# Designing a nanobody against a GRAM domain-containing protein

The target is a GRAM domain-containing protein from Pseudoalteromonas.

Target sequence: MTAPLTSHATIQIGAMRSDGQLSLNEQGLSFKPASKSLSLGVLKIALSEVSQVELCLAKGAGFMPISEQAMRVTLNTGKQYEFVLAEQESWVIAINNLLN

Starting nanobody, numbered sequentially rather than by an antibody scheme: QVQLVESGGGLVQAGGSLRLSCAASGNIPDVRLVGWYRQTPGSQRELVATIVINKRRNAGNTNYVDSVKGRFTISGDNAKNTVYLQMSSLKPEDTAVYYCNLVQYDPSLGEFVRYWGQGTQVTVSS

A model of the two together, with the target as the first chain:
């Protein structure tokens, strides 16, 4: 991948959901929350910390979109982040292309 | 260009099993996303299962929709560029046309491209 990716995304960590902007470059993933009132600061995940990146299905809060595909990032520690975004398939492929 | 050929569909009684195959030919990269989708008349295609193939890591990360977890298994054979969907404990509601889908990055185009097969019918009788 020759150019960084950026997209609006919703991060899901357990019961917590936050809208923001997800970015990918050769250093890793960065999520910047849209609302400064949330306790979630800028999240940065180095590629070296990533164990797996895969497609998954995530259920929307109180609504059930029929094709709710998401991207799950699993760290070497076992911690998981789920991102609901447009073009999650492209992101999964792009991150996997950067993993060795 | 990539071509996908599905096979293995047919008629089976409820509780039975089928194995679908999706053979890919053409320019197949090290990293790609392969999935099985299904469609009934009058509905949109529904994701069933996906596998992320990364030949450099020998990884085959899989994901399934809830309605097929524990009954369907997606797997790959990188030597044959073929992905399988093993379906067991089939139910009448699994009746559909099953489509193979492949997504890959094309560096010559600088963009992601998607390929579909022509589909294979699965019919589960009660």
């Amino acid at each position: 991948m020759t150019a960084p990716l950026t997209s609006h995304a919703t991060i899901q960590i357990g019961a917590m959901r936050s809208d923001g902007q997800l970015s990918l470059n050769e250093q890793g993933l960065s999520f910047k929350p849209a609302s400064k009132s949330l306790s979630l600061g800028v999240l940065k995940i180095a590629l070296s910390e990533v164990s797996q990146v895969e497609l998954c299905l995530a259920k929307g809060a109180g609504f059930m979109p029929i094709s709710e595909q998401a991207m799950r990032v699993t760290l070497n520690t076992g911690k998981q982040y789920e991102f609901v975004l447009a073009e999650q398939e492209s992101w999964v492929i792009a991150i996997n292309n950067l993993l060795n | 260009q990539v071509q996908l050929v599905e096979s293995g569909g047919g008629l089976v009684q409820a509780g039975g099993s089928l194995r679908l195959s999706c053979a890919a030919s053409g320019n197949i990269p090290d990293v790609r996303l392969v999935g099985w989708y299904r469609q009934t008349p009058g509905s949109q295609r529904e994701l069933v299962a996906t596998i992320v193939i990364n030949k450099r890591r020998n990884a085959g990360n899989t994901n399934y929709v809830d309605s097929v977890k524990g009954r369907f298994t997606i797997s790959g054979d990188n030597a044959k560029n073929t992905v399988y969907l093993q379906m067991s404990s089939l139910k009448p509601e699994d009746t559909a046309v099953y489509y193979c889908n492949l997504v890959q990055y094309d560096p010559s185009l600088g963009e992601f491209v998607r390929y579909w097969g022509q589909g294979t019918q699965v019919t589960v009788s009660s």

All the structures and binding outcomes here come from computer prediction, not from measurement.

## CDR2 and the target helix

The first mutant is R56N+F112T. Nanobody R56, in CDR2, hydrogen-bonds to the backbone of target N97, while F112, in CDR3, rests against S90 and I93 on the same target helix. Predicted binding is essentially unchanged, and the starting design remains the current lead. N56 hydrogen-bonds to target N100 instead, T112 keeps only the S90 contact, and framework N61 gains a hydrogen bond to target Q52. The new polar contacts may offset the lost packing.

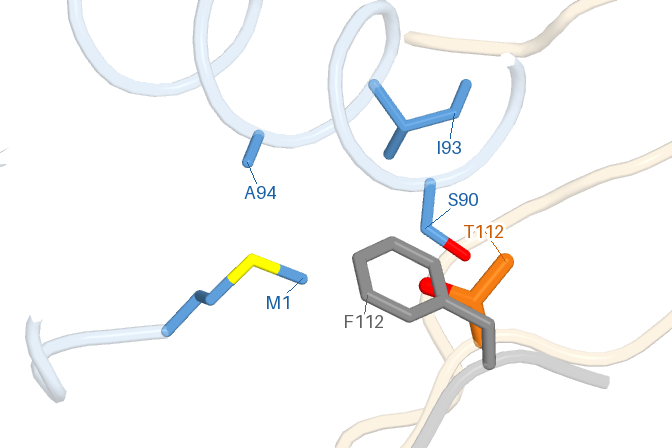
F112T near target S90, I93 and A94, with the old side chain gray, the new one orange and target residues blue. The close-ups each come from a single predicted structure, whose polar contacts are dashed; some don't hold up in repeat predictions, and the text doesn't count them.

V31R+R56Y again alters R56, along with a CDR1 valine that lies against target I93, N96 and N97. The result is a large predicted loss. The model cannot place this nanobody reliably, so there are no new contacts to inspect. A long, charged arginine may fit poorly where a compact valine meets the helix.

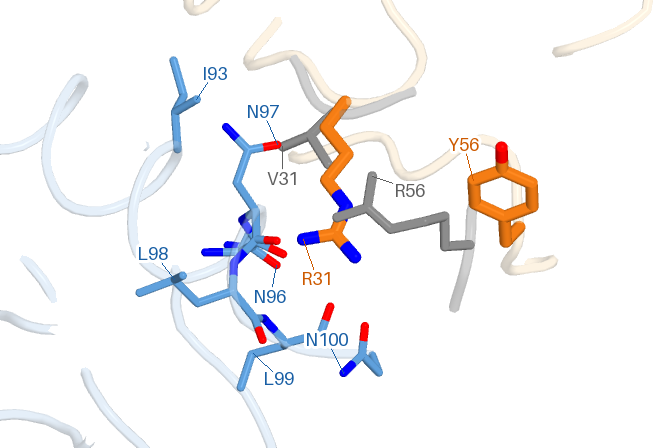
V31R+R56Y laid onto the earlier pose, near target I93, N96, N97 and N100.

V52L+N54G stays within CDR2, where V52 packs against target V92 and N54 only grazes N96 and L99. This mutant ranks far worse, with no dependable binding pose. Glycine could make the loop too flexible, though the pair does not separate that from the leucine's effect.

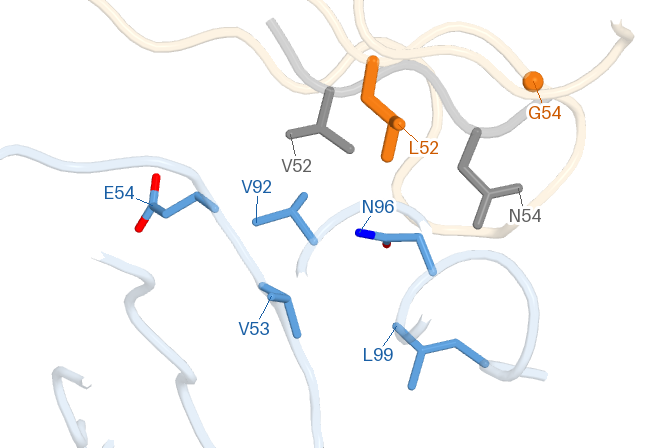
V52L+N54G near target V92, N96 and L99.

V52F+Y105H puts an aromatic ring at the contact with target V92 and replaces a CDR3 tyrosine that brushes target I93 and N97. Predicted binding is sharply reduced, and the pose becomes uncertain. Phenylalanine may be too bulky for this spot.

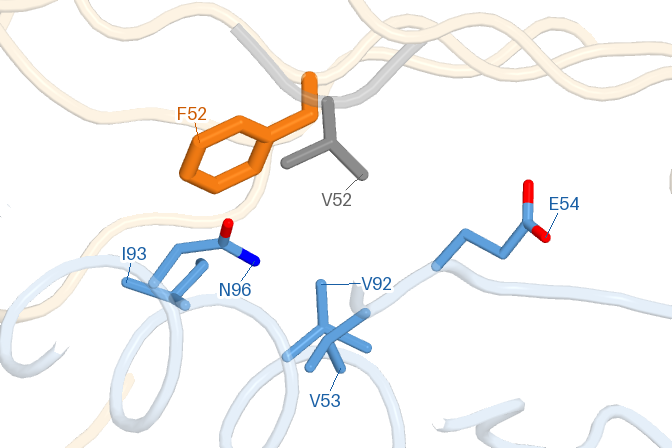
V52F near target V53, V92 and N96.

## CDR1 and CDR3 along the helix

R56L+R114S removes two arginines: R56, with its hydrogen bond to target N97, and CDR3's R114, which forms a salt bridge with target E89. The predicted effect is negative, and no reliable pose emerges. Leaving the acidic E89 without a positive partner is one plausible cost.

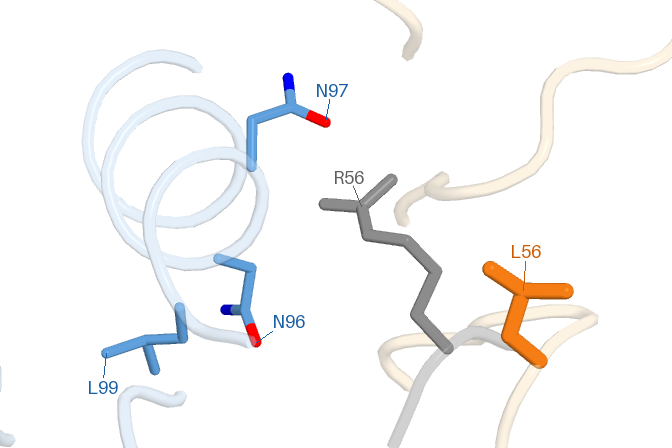
R56L laid onto the earlier pose, near target N96, N97 and L99.

V31H+V103W replaces two valines, in CDR1 and CDR3, that both touch target I93. The mutant ranks much worse and has no convincing placement. Two rings may crowd a protruding isoleucine that the small valines accommodate.

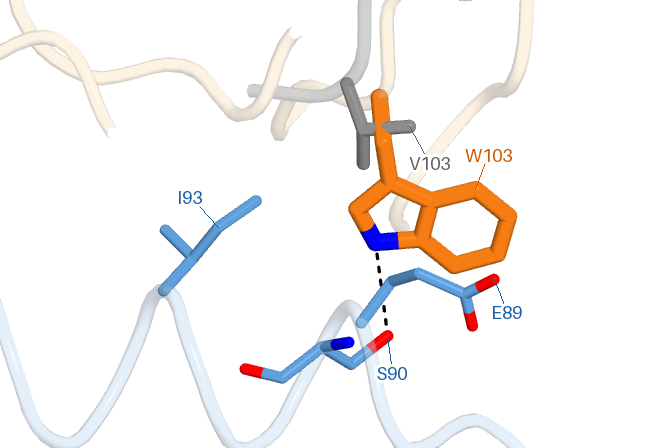
V103W near target E89, S90 and I93.

In L33W+R56T, the partner of target N97 changes together with CDR1's L33, which spans target L55 on a strand and E89 and I93 on the helix. A heavy predicted loss follows, without a trustworthy pose. Tryptophan probably needs more room than this junction offers.

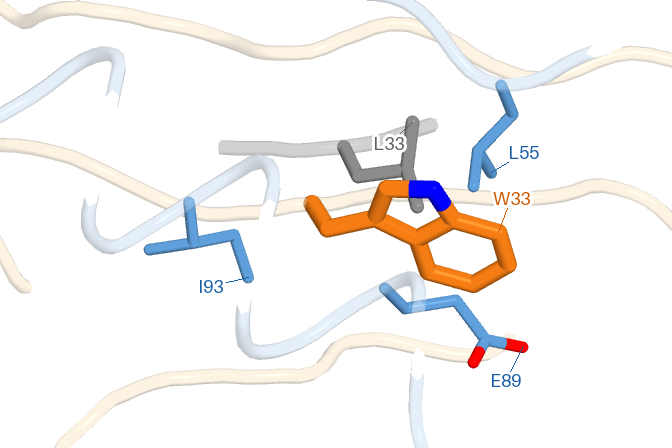
L33W near target L55, E89 and I93.

## The strand contacts and the CDR3 edge

T50A+Y105S shrinks CDR2's T50, which packs on target L55, and Y105, which skims target I93 and N97. Predicted binding holds about level, so the current lead stays. A50 hardly reaches L55, and S105 is as loosely engaged as the tyrosine was. Neither original side chain seems essential in this design.

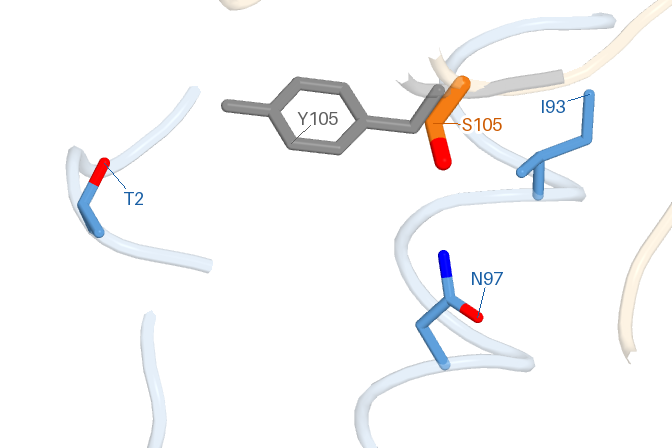
Y105S near target T2, I93 and N97.

V52L+Q104W enlarges the residue facing target V92 and a CDR3 glutamine that just reaches target I93. The modelled interface improves, and both changes enter the current lead. L52 still packs on V92 and W104 remains peripheral, while framework N63 loses its hydrogen bond to the backbone of target L55. Leucine may fill the hydrophobic space better, but the contacts do not clearly explain the gain. Its success here does cast suspicion on N54G in the earlier pairing.

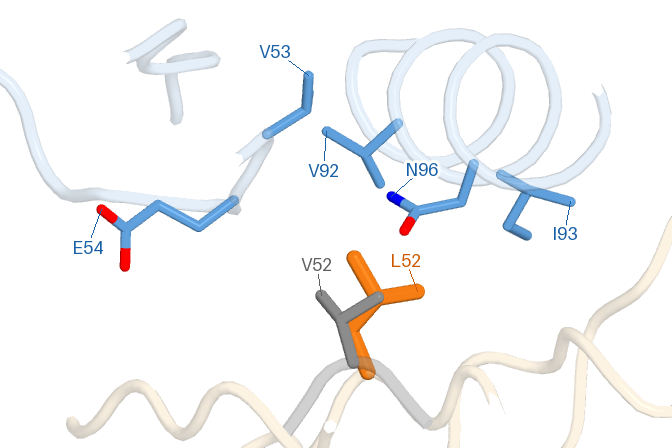
V52L near target V53, V92 and N96.

Y105F+F112W strips the hydroxyl from the lightly engaged Y105 and enlarges the ring lying on target S90 and I93. Predicted binding drops steeply, and the model settles on no clear pose. Since position 105 has tolerated serine, the bulky tryptophan is the likelier problem.

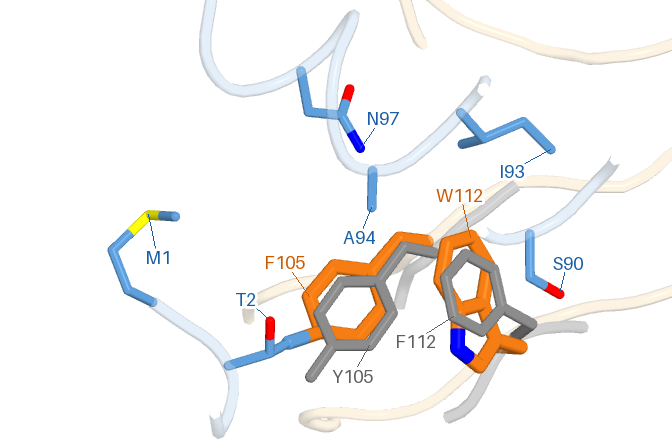
Y105F+F112W near target T2, S90, I93 and N97.

## The helix from E89 to N97

V31N+L52V makes the contact with target I93, N96 and N97 polar and restores valine opposite target V92. It ranks far below the current lead, with an unresolved pose. The starting design docked with V52, so asparagine at 31 is the stronger suspect, perhaps because it covers I93 poorly.

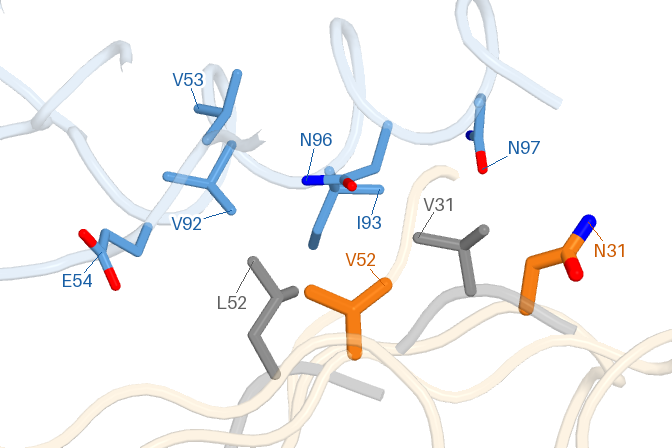
V31N+L52V near target V92, I93, N96 and N97.

V31Q+R56L alters the same valine, plus R56, which now hydrogen-bonds to the backbone of target N96, N97 and L99. The predicted effect is strongly negative, and again no placement is credible. Leucine's side chain cannot make those bonds, and glutamine may be too long and polar for position 31.

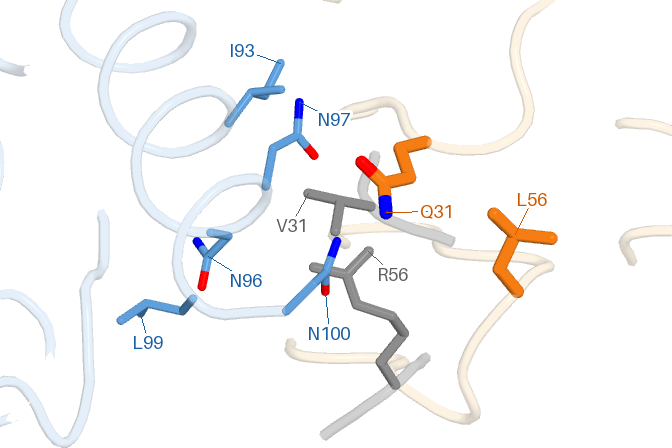
V31Q+R56L near target I93, N96, N97 and L99.

V103R+R114K changes the CDR3 valine on target I93 and the arginine paired with target E89. This gives a predicted gain, and the mutant becomes the current lead. R103 now lies against E89, while K114 has no persistent target contact. Nanobody Y105 also picks up target A3, and N61 hydrogen-bonds to target Q52. Position 103 may be a better place from which to supply E89 with a positive charge, though neither change is tested alone.

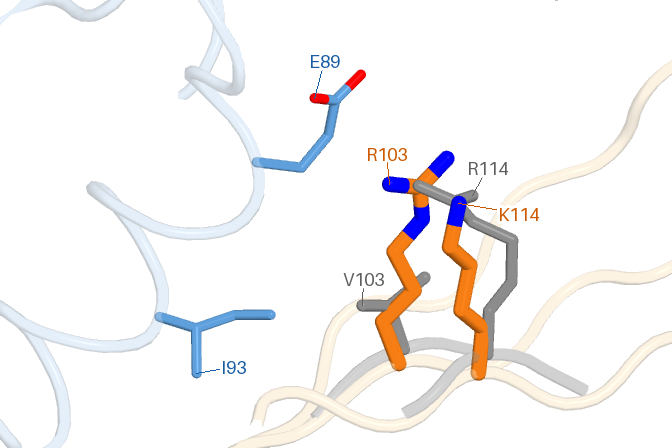
V103R+R114K near target E89 and I93.

## Between the helix and the strand

L52I+R57Q involves two CDR2 residues. L52 now packs on target V92 and N96, and R57 hydrogen-bonds to the backbone of target S51 while lying along L99 and N100. The mutant ranks far worse and cannot be docked with confidence. Glutamine lacks arginine's reach and charge, and isoleucine's branching may also matter.

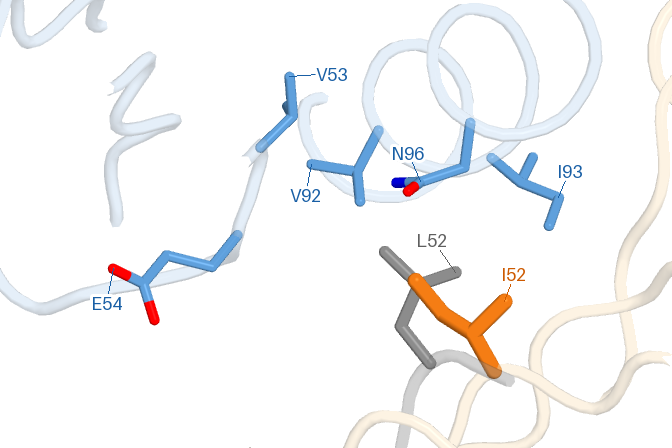
L52I near target V53, V92 and N96.

L52I+Y105H pairs that isoleucine with a change to Y105, which now packs on target T2 and A3. The modelled interface deteriorates badly. I52 keeps the leucine's partners, but H105 makes only glancing contacts. Nanobody V31 also loses target I93, and N54 loses a hydrogen bond to target N96. The tyrosine may matter more now that it touches the target's N-terminus, or isoleucine may shift CDR2.

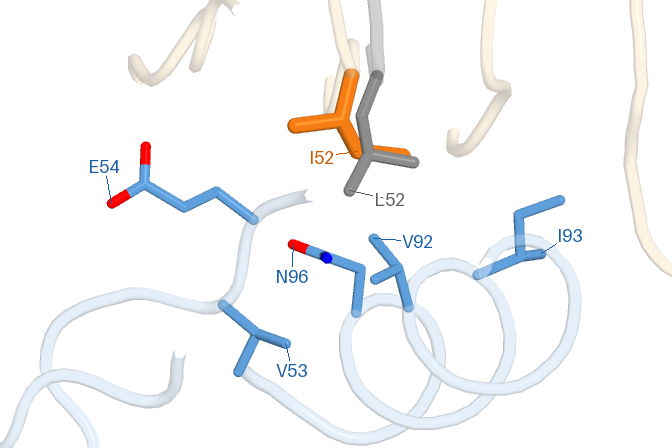
L52I near target V92, I93 and N96.

L33I+L52Y replaces the leucine spanning target L55, E89 and I93 and the one on V92 and N96. The predicted loss is large. The nanobody docks differently, with I33 on target I93 and A94, and Y52 on N97. As with phenylalanine, a ring at 52 may not fit the original site.

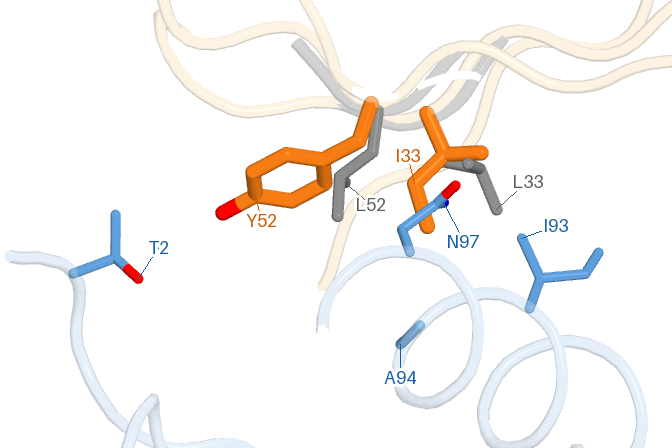
L33I+L52Y, with the old binder laid onto the new pose, near target I93, A94 and N97.

## The loops around target N100

R32H+R56K changes a CDR1 arginine with no stable target contact and R56, by now only brushing target N100. Predicted binding is improved, and the current lead takes on both changes. H32 stays off the target, while K56 packs against N100. Nanobody N54 gains a hydrogen bond to N100 and loses one to the N96 backbone, R57 leaves N100, and N61 loses its bond to target Q52. Lysine may let CDR2 settle better around the target's C-terminus, although H32 could contribute indirectly.

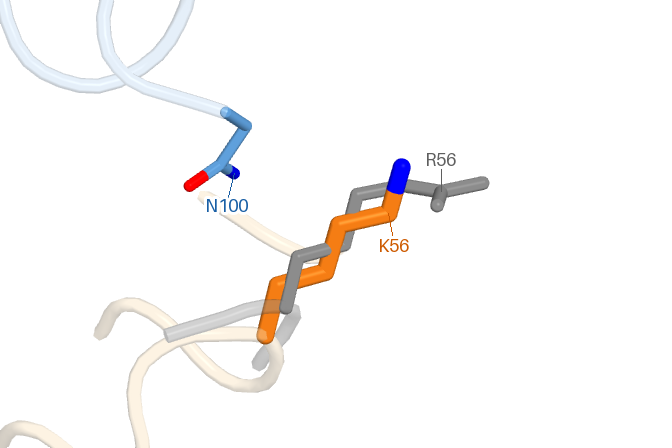
R56K beside target N100.

D30R+L33V reverses a CDR1 charge at the fringe of target N100 and shortens the leucine on target L55, E89 and I93. The modelled interface deteriorates markedly. R30 remains marginal, and V33 retains only I93. Nanobody L47 and T50 lose target Q69 and L55, respectively, and N54 loses its bond to N100. Valine seems too short to link helix and strand.

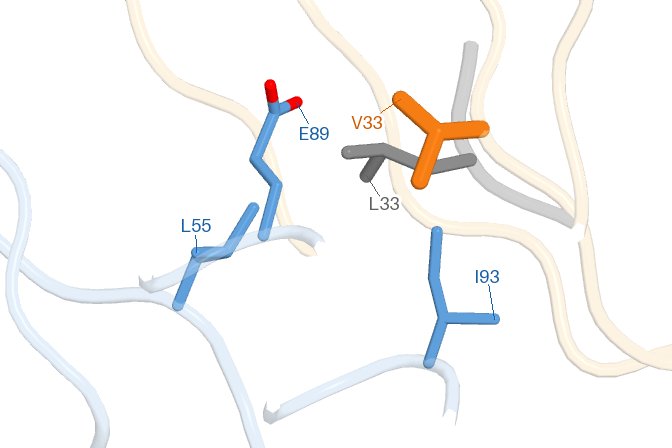
L33V near target L55, E89 and I93.

R57K+F112T changes the arginine holding target S51 and L99 and the phenylalanine on target S90 and I93. It ranks much worse than the current lead. K57 makes no lasting contact, and T112 hydrogen-bonds to S90 but gives up I93. Nanobody V31, N54 and K56 lose contacts too. F112T was tolerated in an earlier pairing, which suggests that lysine is a poor substitute for R57.

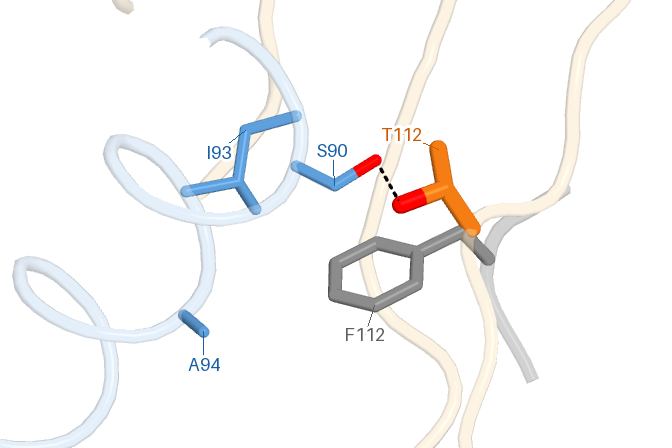
F112T near target S90, I93 and A94.

## What this target wants

The best design carries R32H+V52L+R56K+V103R+Q104W+R114K. It ranks far better than the start, and its interface is predicted with confidence.

Final sequence: QVQLVESGGGLVQAGGSLRLSCAASGNIPDVHLVGWYRQTPGSQRELVATILINKKRNAGNTNYVDSVKGRFTISGDNAKNTVYLQMSSLKPEDTAVYYCNLRWYDPSLGEFVKYWGQGTQVTVSS

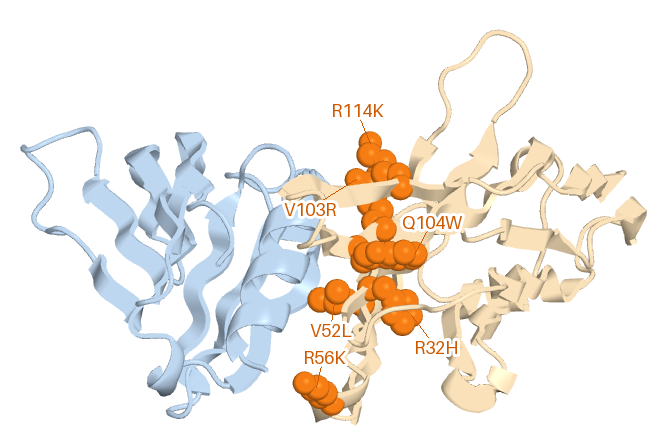
The whole final complex, with the target pale blue, the binder pale orange and side chains that differ from the start as orange spheres.

The predictions favor well-fitted hydrophobic side chains along the target helix. Nanobody V31, L33 and F112 surround target I93, with L33 also reaching L55 on the strand, and L52 covers target V92. Framework residues L47, N61, N63 and D66 extend the interface over the target's strands.

At the edges, the predictions favor charged and polar partners. Nanobody R103 forms a salt bridge with target E89, and R57 holds the backbone of target S51. N54 hydrogen-bonds to target N96 and N100, and K56 packs beside N100. Nanobody Y105 rests on target T2.

The changes to avoid are polar or larger residues at 31, departures from leucine at 33, isoleucine or aromatics at 52, tryptophan at 103 or 112, and the loss of N54 or R57. Because every mutant combines two changes, these preferences are inferences, firmest where several pairings agree, as they do at 31, 33 and 52.